Interviewer: The target is small ribosomal subunit protein bS6, from the Bacteroidota/Chlorobiota group.

Target sequence: MIHTRIYESVIILNATLEDVQIDAEVEKIKDFLQKNGAEVRAVEKWGRRRLAYAIKKKNNGFYVLYEFKAPGDVIAKLERQYHLNENIIRFLTIELDKKALKAKEVGHKMPGSEPPQQPAAAPAADAKGGTK

Starting binder: DLLDNLSPEERRRYYRERARLARKYLRRALKKGLEEEFYRFMRQIKNARPSMYRPAFEIFKRYLEAQ

Folding the sequences together gives this model.
């Protein structure tokens, strides 16, 4: 069996993009996920929001959440696509598990070793855009 | 938005706000028996950029509400 896990991935797009451009970026990421074997469970546009700290004298970004089920190796591919996209200012991918409900069902008490938690490689040499 | 670009005062404020959110959501996770999920979440975000800590906690908040 292929082991799939549920991921939440939030991206921040450049808020100066027009709505049509935002929709295109959102769809591009959804398509990438689907082509790489992910089951996309939700795509949520959270809208333009104030950034915690200014970037290039801008204080806003457009936030999008993807919830999807996928094999873990998709995450590295996804985040590579994020790094290559000039319109993605930030991203973060988190794996959340509903183990509390599962633990009640059988003797699988607690996740002993958690699924791979490959954090975004982050402190990257690419200084701009998607690695901020 | 990089930690390197924050003044000492901004860094102190960031860490203080981050700690406050962590305590808030630890308490909420404990009420639902999800402490281990909270610690796993915190481990995943420990190196997140400053601009991402609030979205990350929104994700965790929604996760808790769904439980």
């Amino acid at each position: 069996m292929i082991h799939t896990r549920i991921y939440e991935s939030v991206i921040i797009l450049n808020a100066t993009l027009e709505d049509v451009q935002i929709d295109a970026e959102v769809e591009k990421i959804k398509d990438f996920l689907q082509k790489n074997g992910a089951e996309v469970r939700a795509v949520e546009k959270w809208g333009r929001r104030r950034l915690a700290y200014a970037i290039k004298k801008k204080n806003n970004g457009f936030y999008v959440l993807y919830e999807f089920k996928a094999p873990g190796d998709v995450i590295a591919k996804l985040e590579r696509q994020y790094h290559l996209n000039e319109n993605i200012i930030r991203f973060l991918t988190i794996e959340l598990d509903k183990k509390a409900l599962k633990a009640k069902e059988v003797g699988h008490k607690m996740p002993g070793s958690e699924p791979p938690q490959q954090p975004a490689a982050a402190p990257a040499a690419d200084a701009k855009g998607g690695t901020k | 938005d990089l930690l390197d670009n924050l003044s000492p005062e901004e860094r102190r404020r960031y860490y203080r706000e981050r700690a406050r959110l962590a305590r808030k959501y630890l308490r909420r996770a404990l009420k639902k028996g999800l402490e281990e999920e909270f610690y796993r979440f915190m481990r995943q975000i420990k190196n997140a950029r400053p601009s991402m800590y609030r979205p990350a906690f929104e994700i965790f908040k929604r996760y808790l509400e769904a439980q």

All structures and binding outcomes here are computed predictions, not measurements.

The first trial is R43E, in the binder's second helix, where the arginine has no steady target contact. Is it expected to enhance or reduce affinity?

Designer: Expected to reduce it, and the pose becomes uncertain. Contacts don't explain this, though the charge reversal may matter. The starting design remains the template.

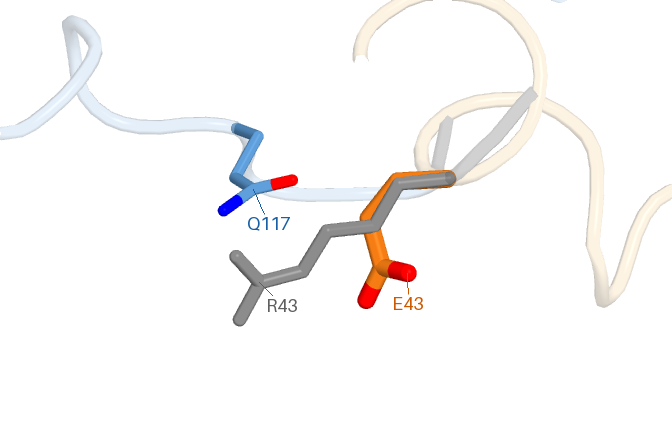
R43E on the template's pose near target Q117, with the old side chain gray, the new one orange and target residues blue. In every panel, a dashed line is a polar contact in that particular model; the discussion ignores those that don't recur across predictions.

Interviewer: Next come G33R, at a loop position with no steady target contact, and R54K, in the third helix, where arginine grazes target A52. A stronger predicted binder than the template, or a weaker one?

Designer: Much weaker, with no reliable pose. The loop may need glycine's flexibility, but either mutation could be responsible.

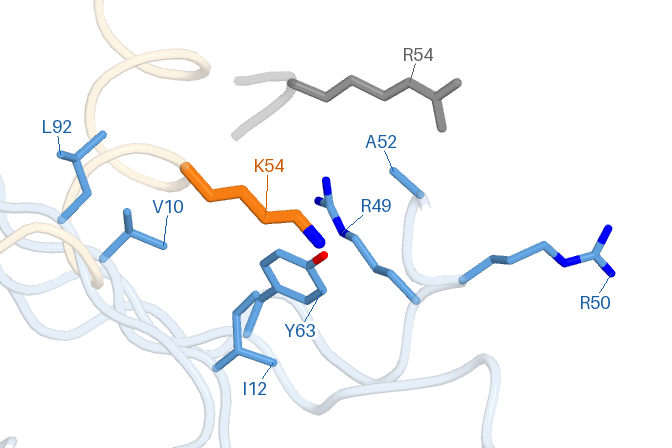
R54K on the template's pose, with target residues including R49, A52 and Y63.

Interviewer: L30K changes a first-helix leucine with no steady target contact, and P50M a third-helix proline resting on target Y53. Does the pair hurt or help predicted binding?

Designer: It helps, and becomes the template. The binder shifts, with its M50 still against target Y53 and its K30 making no lasting contact. Lysine may suit an exposed site better, but the two effects can't be separated.

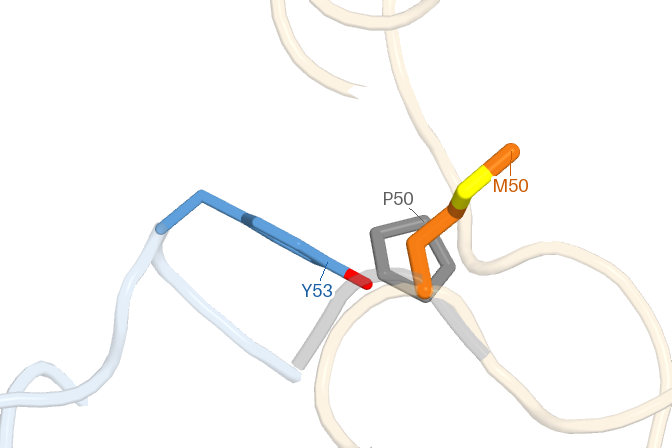
P50M beside target Y53.

Interviewer: L3K sits in the binder's opening loop, where leucine has no steady target contact. Is predicted binding up, down or flat?

Designer: Up, so L3K joins the template. The lysine has no steady partner either, but the pose moves. Binder L2 gains a backbone hydrogen bond to target R90, and binder Y14 packs against target A52 and hydrogen-bonds to its backbone. The benefit looks indirect.

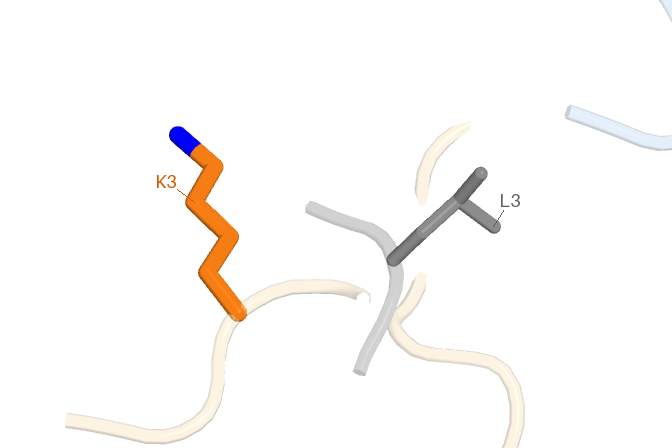
L3K, with the old binder laid onto the new pose and no target residue close enough to draw.

Interviewer: Now L2Q with R62H. Besides that bond to R90, binder L2 touches target K56, while binder R62 forms a salt bridge with target E44. What is expected for affinity?

Designer: A large reduction. Binder Q2 has no steady contact, and H62 only brushes target E44 and W46. As the pose shifts, binder I59 reaches target I94, but Y14 loses its packing on target A52 and R40 its hydrogen bond to target E95. Short, mostly neutral histidine is probably a poor partner for glutamate, though L2Q may contribute.

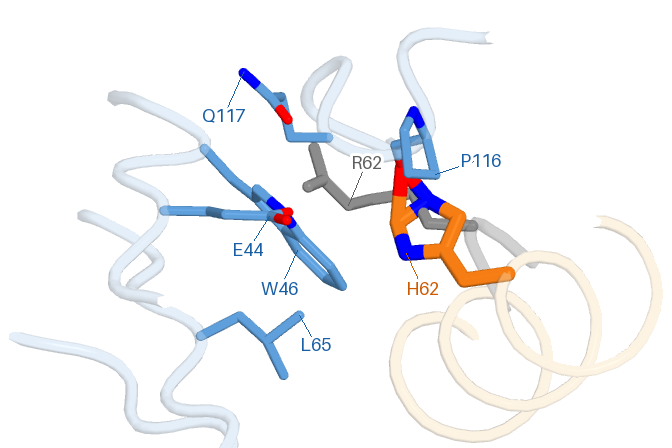
R62H with target residues including E44, W46 and L65.

Interviewer: Y63N replaces a third-helix tyrosine that lies against target L96, D97 and K98 and hydrogen-bonds to the D97 backbone. Stronger or weaker in the prediction?

Designer: Far weaker, and the binder has no dependable placement. Asparagine can hydrogen-bond, but probably lacks the reach and broad packing surface of the ring.

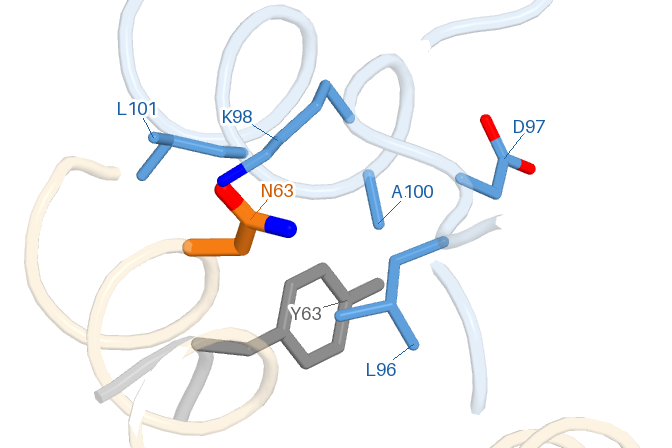
Y63N on the template's pose, with target L96, D97, K98, A100 and L101.

Interviewer: R40H is in the second helix, where arginine makes a salt bridge with target E95 and a hydrogen bond to its backbone. Is it predicted to hurt or help?

Designer: Neither, so the template stays. In a shifted pose, histidine keeps the hydrogen bond and gives up the salt bridge, suggesting that a full positive charge is dispensable here.

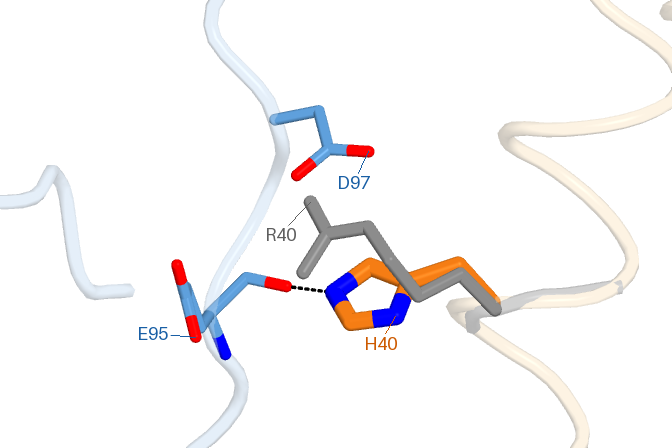
R40H near target E95 and D97, with the old binder laid onto the new pose.

Interviewer: Y39F removes the hydroxyl from the neighboring tyrosine, which has no steady target contact. Up, down or flat for computed binding?

Designer: Sharply down, with the pose in doubt. No lost contact accounts for it; the hydroxyl might support the binder's own fold.

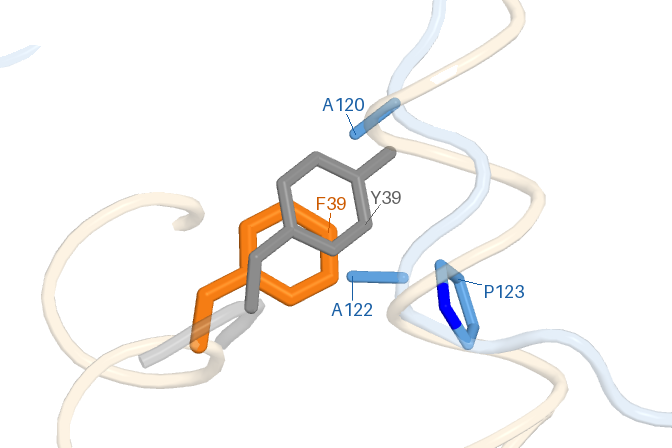
Y39F on the template's pose, near target A120, A122 and P123.

Interviewer: L26I changes a first-helix leucine, also without a steady target contact. Should we expect enhanced or reduced affinity?

Designer: Greatly reduced, and no convincing pose emerges. Isoleucine branches closer to the backbone and may disturb packing between the binder's helices, but that is inference.

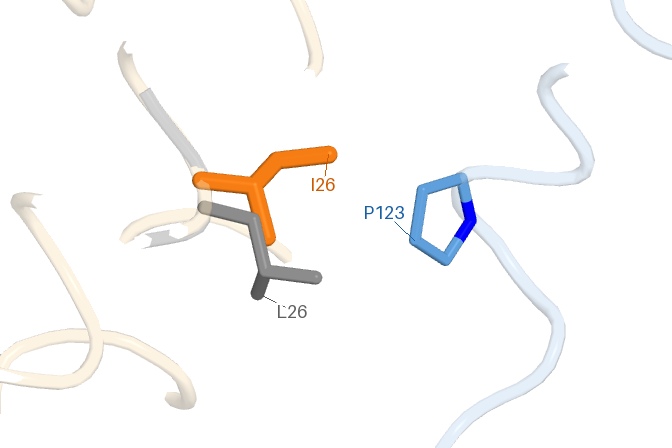
L26I on the template's pose, near target P123.

Interviewer: R40L comes with M52L. Binder R40 pairs with target E95, and M52, in the third helix, nestles against target I12, R90, F91 and L92. Is the modelled binder stronger or weaker?

Designer: Much weaker, with an uncertain pose. Leucine's side chain can't hydrogen-bond at 40, and may fit less well than flexible methionine at 52. Either could be the cause.

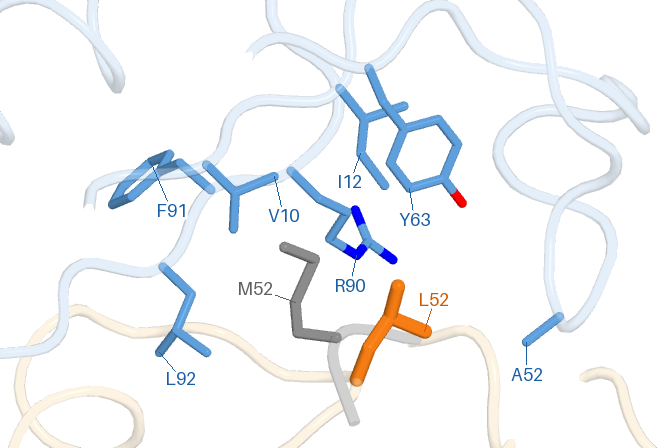
M52L on the template's pose, with target residues including I12, R90, F91 and L92.

Interviewer: L6Y enlarges a binder loop residue that leans on target Y53. Does that help or hurt in the prediction?

Designer: Neither, and it isn't kept. Tyrosine still meets target Y53, so either side chain seems adequate. The pose shifts, losing binder L2's bond to target R90 and Y14's contacts with target A52, which suggests those aren't essential.

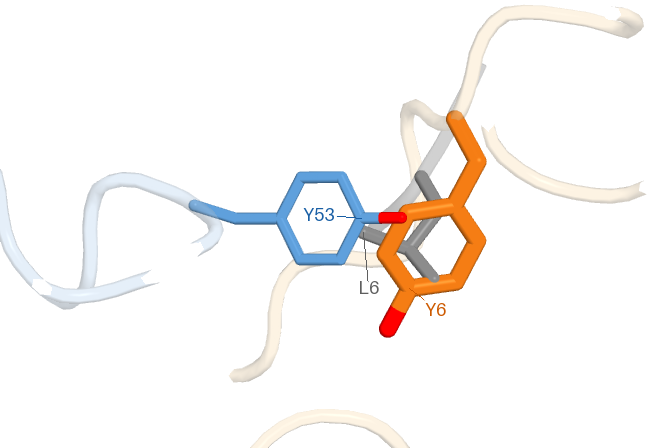
L6Y beside target Y53.

Interviewer: M50P restores proline where methionine now just grazes target Y53. With it comes I59M, where the third-helix isoleucine touches target E8, V10, W46 and L65. Which way does predicted binding go?

Designer: Up, and both enter the template. Binder P50 has no steady contact, while M59 leaves target W46 and spreads over E8, S9, V10, L65, L92 and I94. In the shifted pose, binder R62 gains a salt bridge with target E8 and packs against E44 and L65, while the L2 bond to target R90 and Y14's contacts with target A52 disappear. Methionine's reach plausibly suits this largely hydrophobic sheet, though the proline may share the credit.

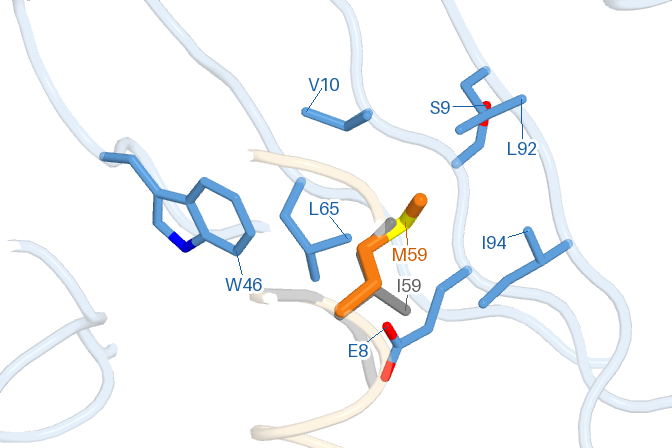
I59M with target residues including V10, L65, L92 and I94, and the old binder laid onto the new pose.

Interviewer: E58P replaces a third-helix glutamate lying against target W46. What is the expected effect on affinity?

Designer: A large reduction, with no trustworthy pose. Proline lacks the backbone hydrogen a helix needs, so it probably distorts this central binding helix.

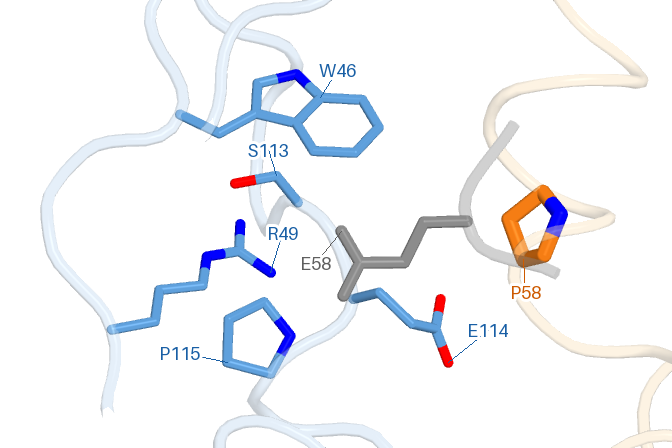
E58P on the template's pose, with target residues including W46 and R49.

Interviewer: E37R reverses a second-helix charge that sits against target D97, which is also negative. A stronger or weaker predicted binder?

Designer: Far weaker. Arginine forms no salt bridge with D97 and merely skims target E95 and L96. The binder moves, and its Q44 stops packing against target E95. An apparently better charge match may be worth little if the geometry changes.

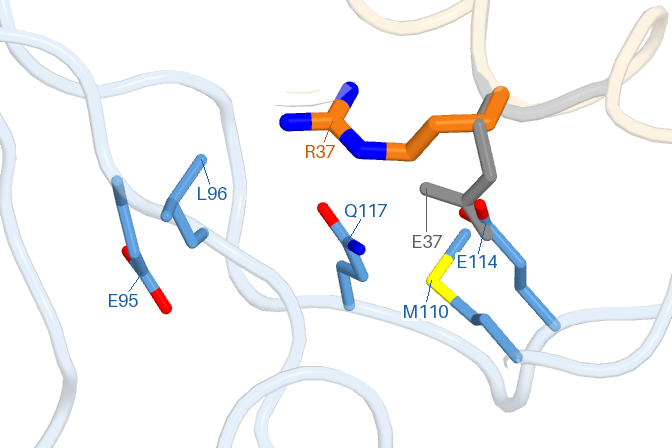
E37R with target residues including E95 and L96, and the old binder laid onto the new pose.

Interviewer: E17M changes a first-helix glutamate that brushes target A121, and M52H the methionine against target I12, R90, F91 and L92. Are they predicted to help or hurt?

Designer: They hurt badly, leaving the placement unresolved. A rigid, polar ring may suit that mostly hydrophobic patch poorly, but E17M can't be excluded.

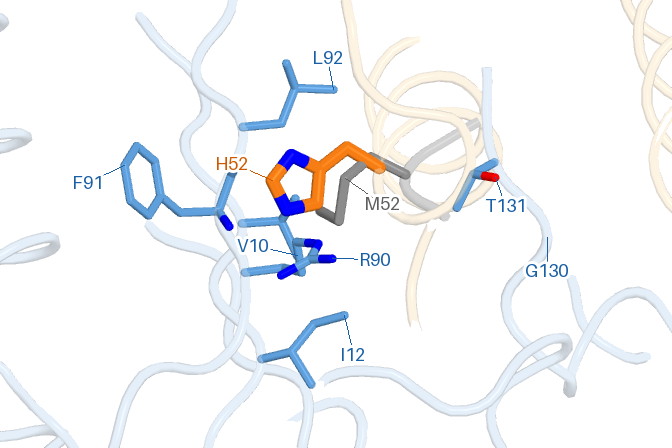
M52H on the template's pose, with target residues including I12, R90, F91 and L92.

Interviewer: R40E reverses the charge that forms the binder's salt bridge with target E95. Up, down or flat in the prediction?

Designer: Down. The pose changes so that binder E40 and E37 meet target L101, F41 and F60 meet target L96, and E37 leaves target D97. Since histidine is tolerated at 40, repulsion from target E95 is a likelier cause than the missing salt bridge alone.

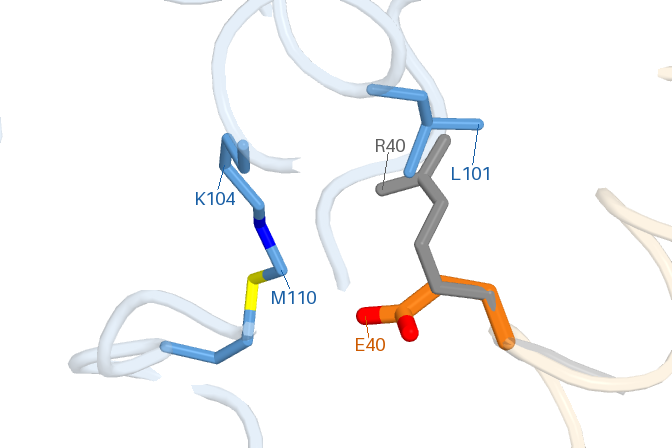
R40E with target L101, K104 and M110, and the old binder laid onto the new pose.

Interviewer: M52R alone changes the methionine touching target I12, R90, F91 and L92. Is it expected to enhance or reduce affinity?

Designer: To reduce it greatly, with no reliable pose. It likely puts a positive charge among hydrophobic side chains and beside target R90. This shows that position 52 is sensitive by itself.

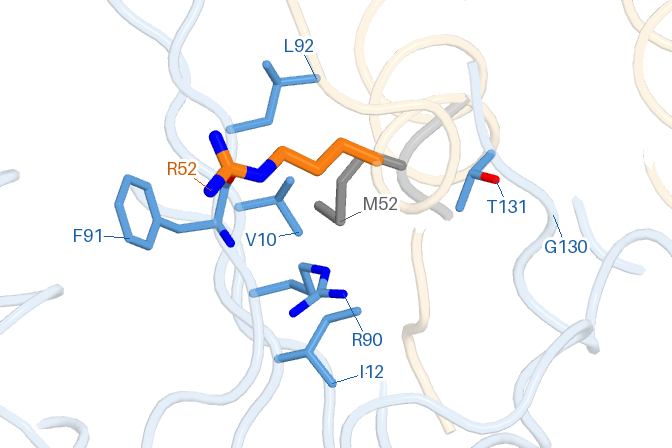
M52R on the template's pose, with target residues including I12, R90, F91 and L92.

Interviewer: R13V replaces a first-helix arginine that grazes target Y53. Y53E changes the binder's own Y53, in the third helix, which has no steady target contact. Stronger or weaker, as modelled?

Designer: Much weaker, and the pose is doubtful. Contacts say little here. Valine favors helices less, and losing the aromatic ring might loosen the binder's fold.

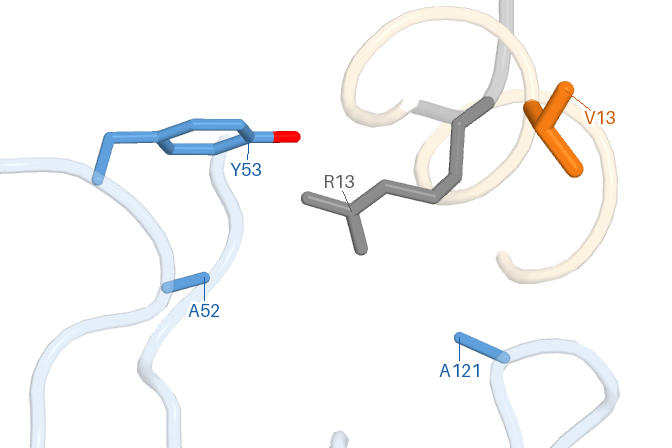
R13V on the template's pose, with target A52, Y53 and A121.

Interviewer: E17D shortens the glutamate brushing target A121, and P50V replaces a proline with no steady target contact. Do they help or hurt predicted binding?

Designer: They hurt. Binder D17 has no lasting contact, V50 rests on target Y53, and in the shifted pose R40 gains a salt bridge with target D97. Those gains don't explain the decline. Aspartate and valine are both modest helix formers, which might.

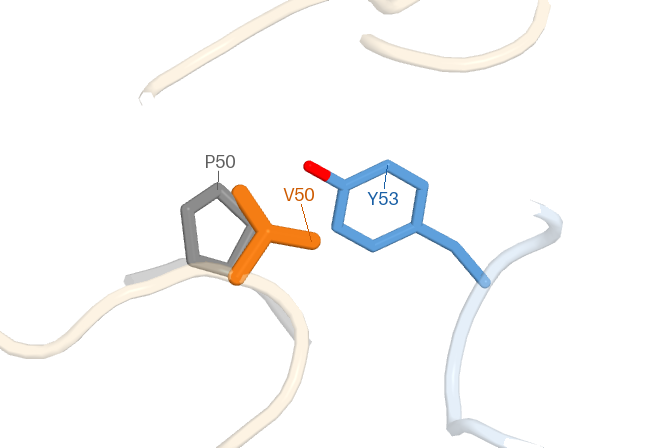
P50V beside target Y53, with the old binder laid onto the new pose.

Interviewer: Which design is best overall?

Designer: The template carrying L3K, L30K and I59M, with proline back at 50. It has a confidently modelled interface and is predicted to bind far better than the start.

Final binder: DLKDNLSPEERRRYYRERARLARKYLRRAKKKGLEEEFYRFMRQIKNARPSMYRPAFEMFKRYLEAQ

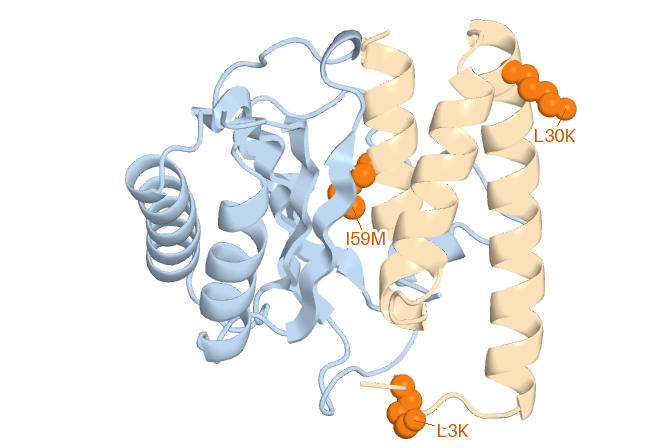
The final complex, with the target pale blue, the binder pale orange and side chains that differ from the start as orange spheres.

Interviewer: What does this target want from a binder?

Designer: The predictions favor hydrophobic coverage of its sheet by the binder's second and third helices. Flexible methionines suit binder positions 52, against target I12, F91 and L92, and 59, across V10, L65, L92 and I94, although I59M is never tried alone. Binder F41, Q44 and P55 add packing but are untested.

Around that center, they favor tyrosine at binder 63, against target L96 and D97, and a long positive side chain at 62, facing target E8, E44 and E67. Position 40 accepts arginine or histidine beside target E95, and position 6 leucine or tyrosine against target Y53.

They disfavor arginine at binder 52 or 37, glutamate at 40 or 43, a small polar residue at 63 and proline at 58. Positions without steady contacts matter too: the best design has lysines at 3 and 30, while even conservative changes to binder L26 or Y39 are predicted to cost dearly.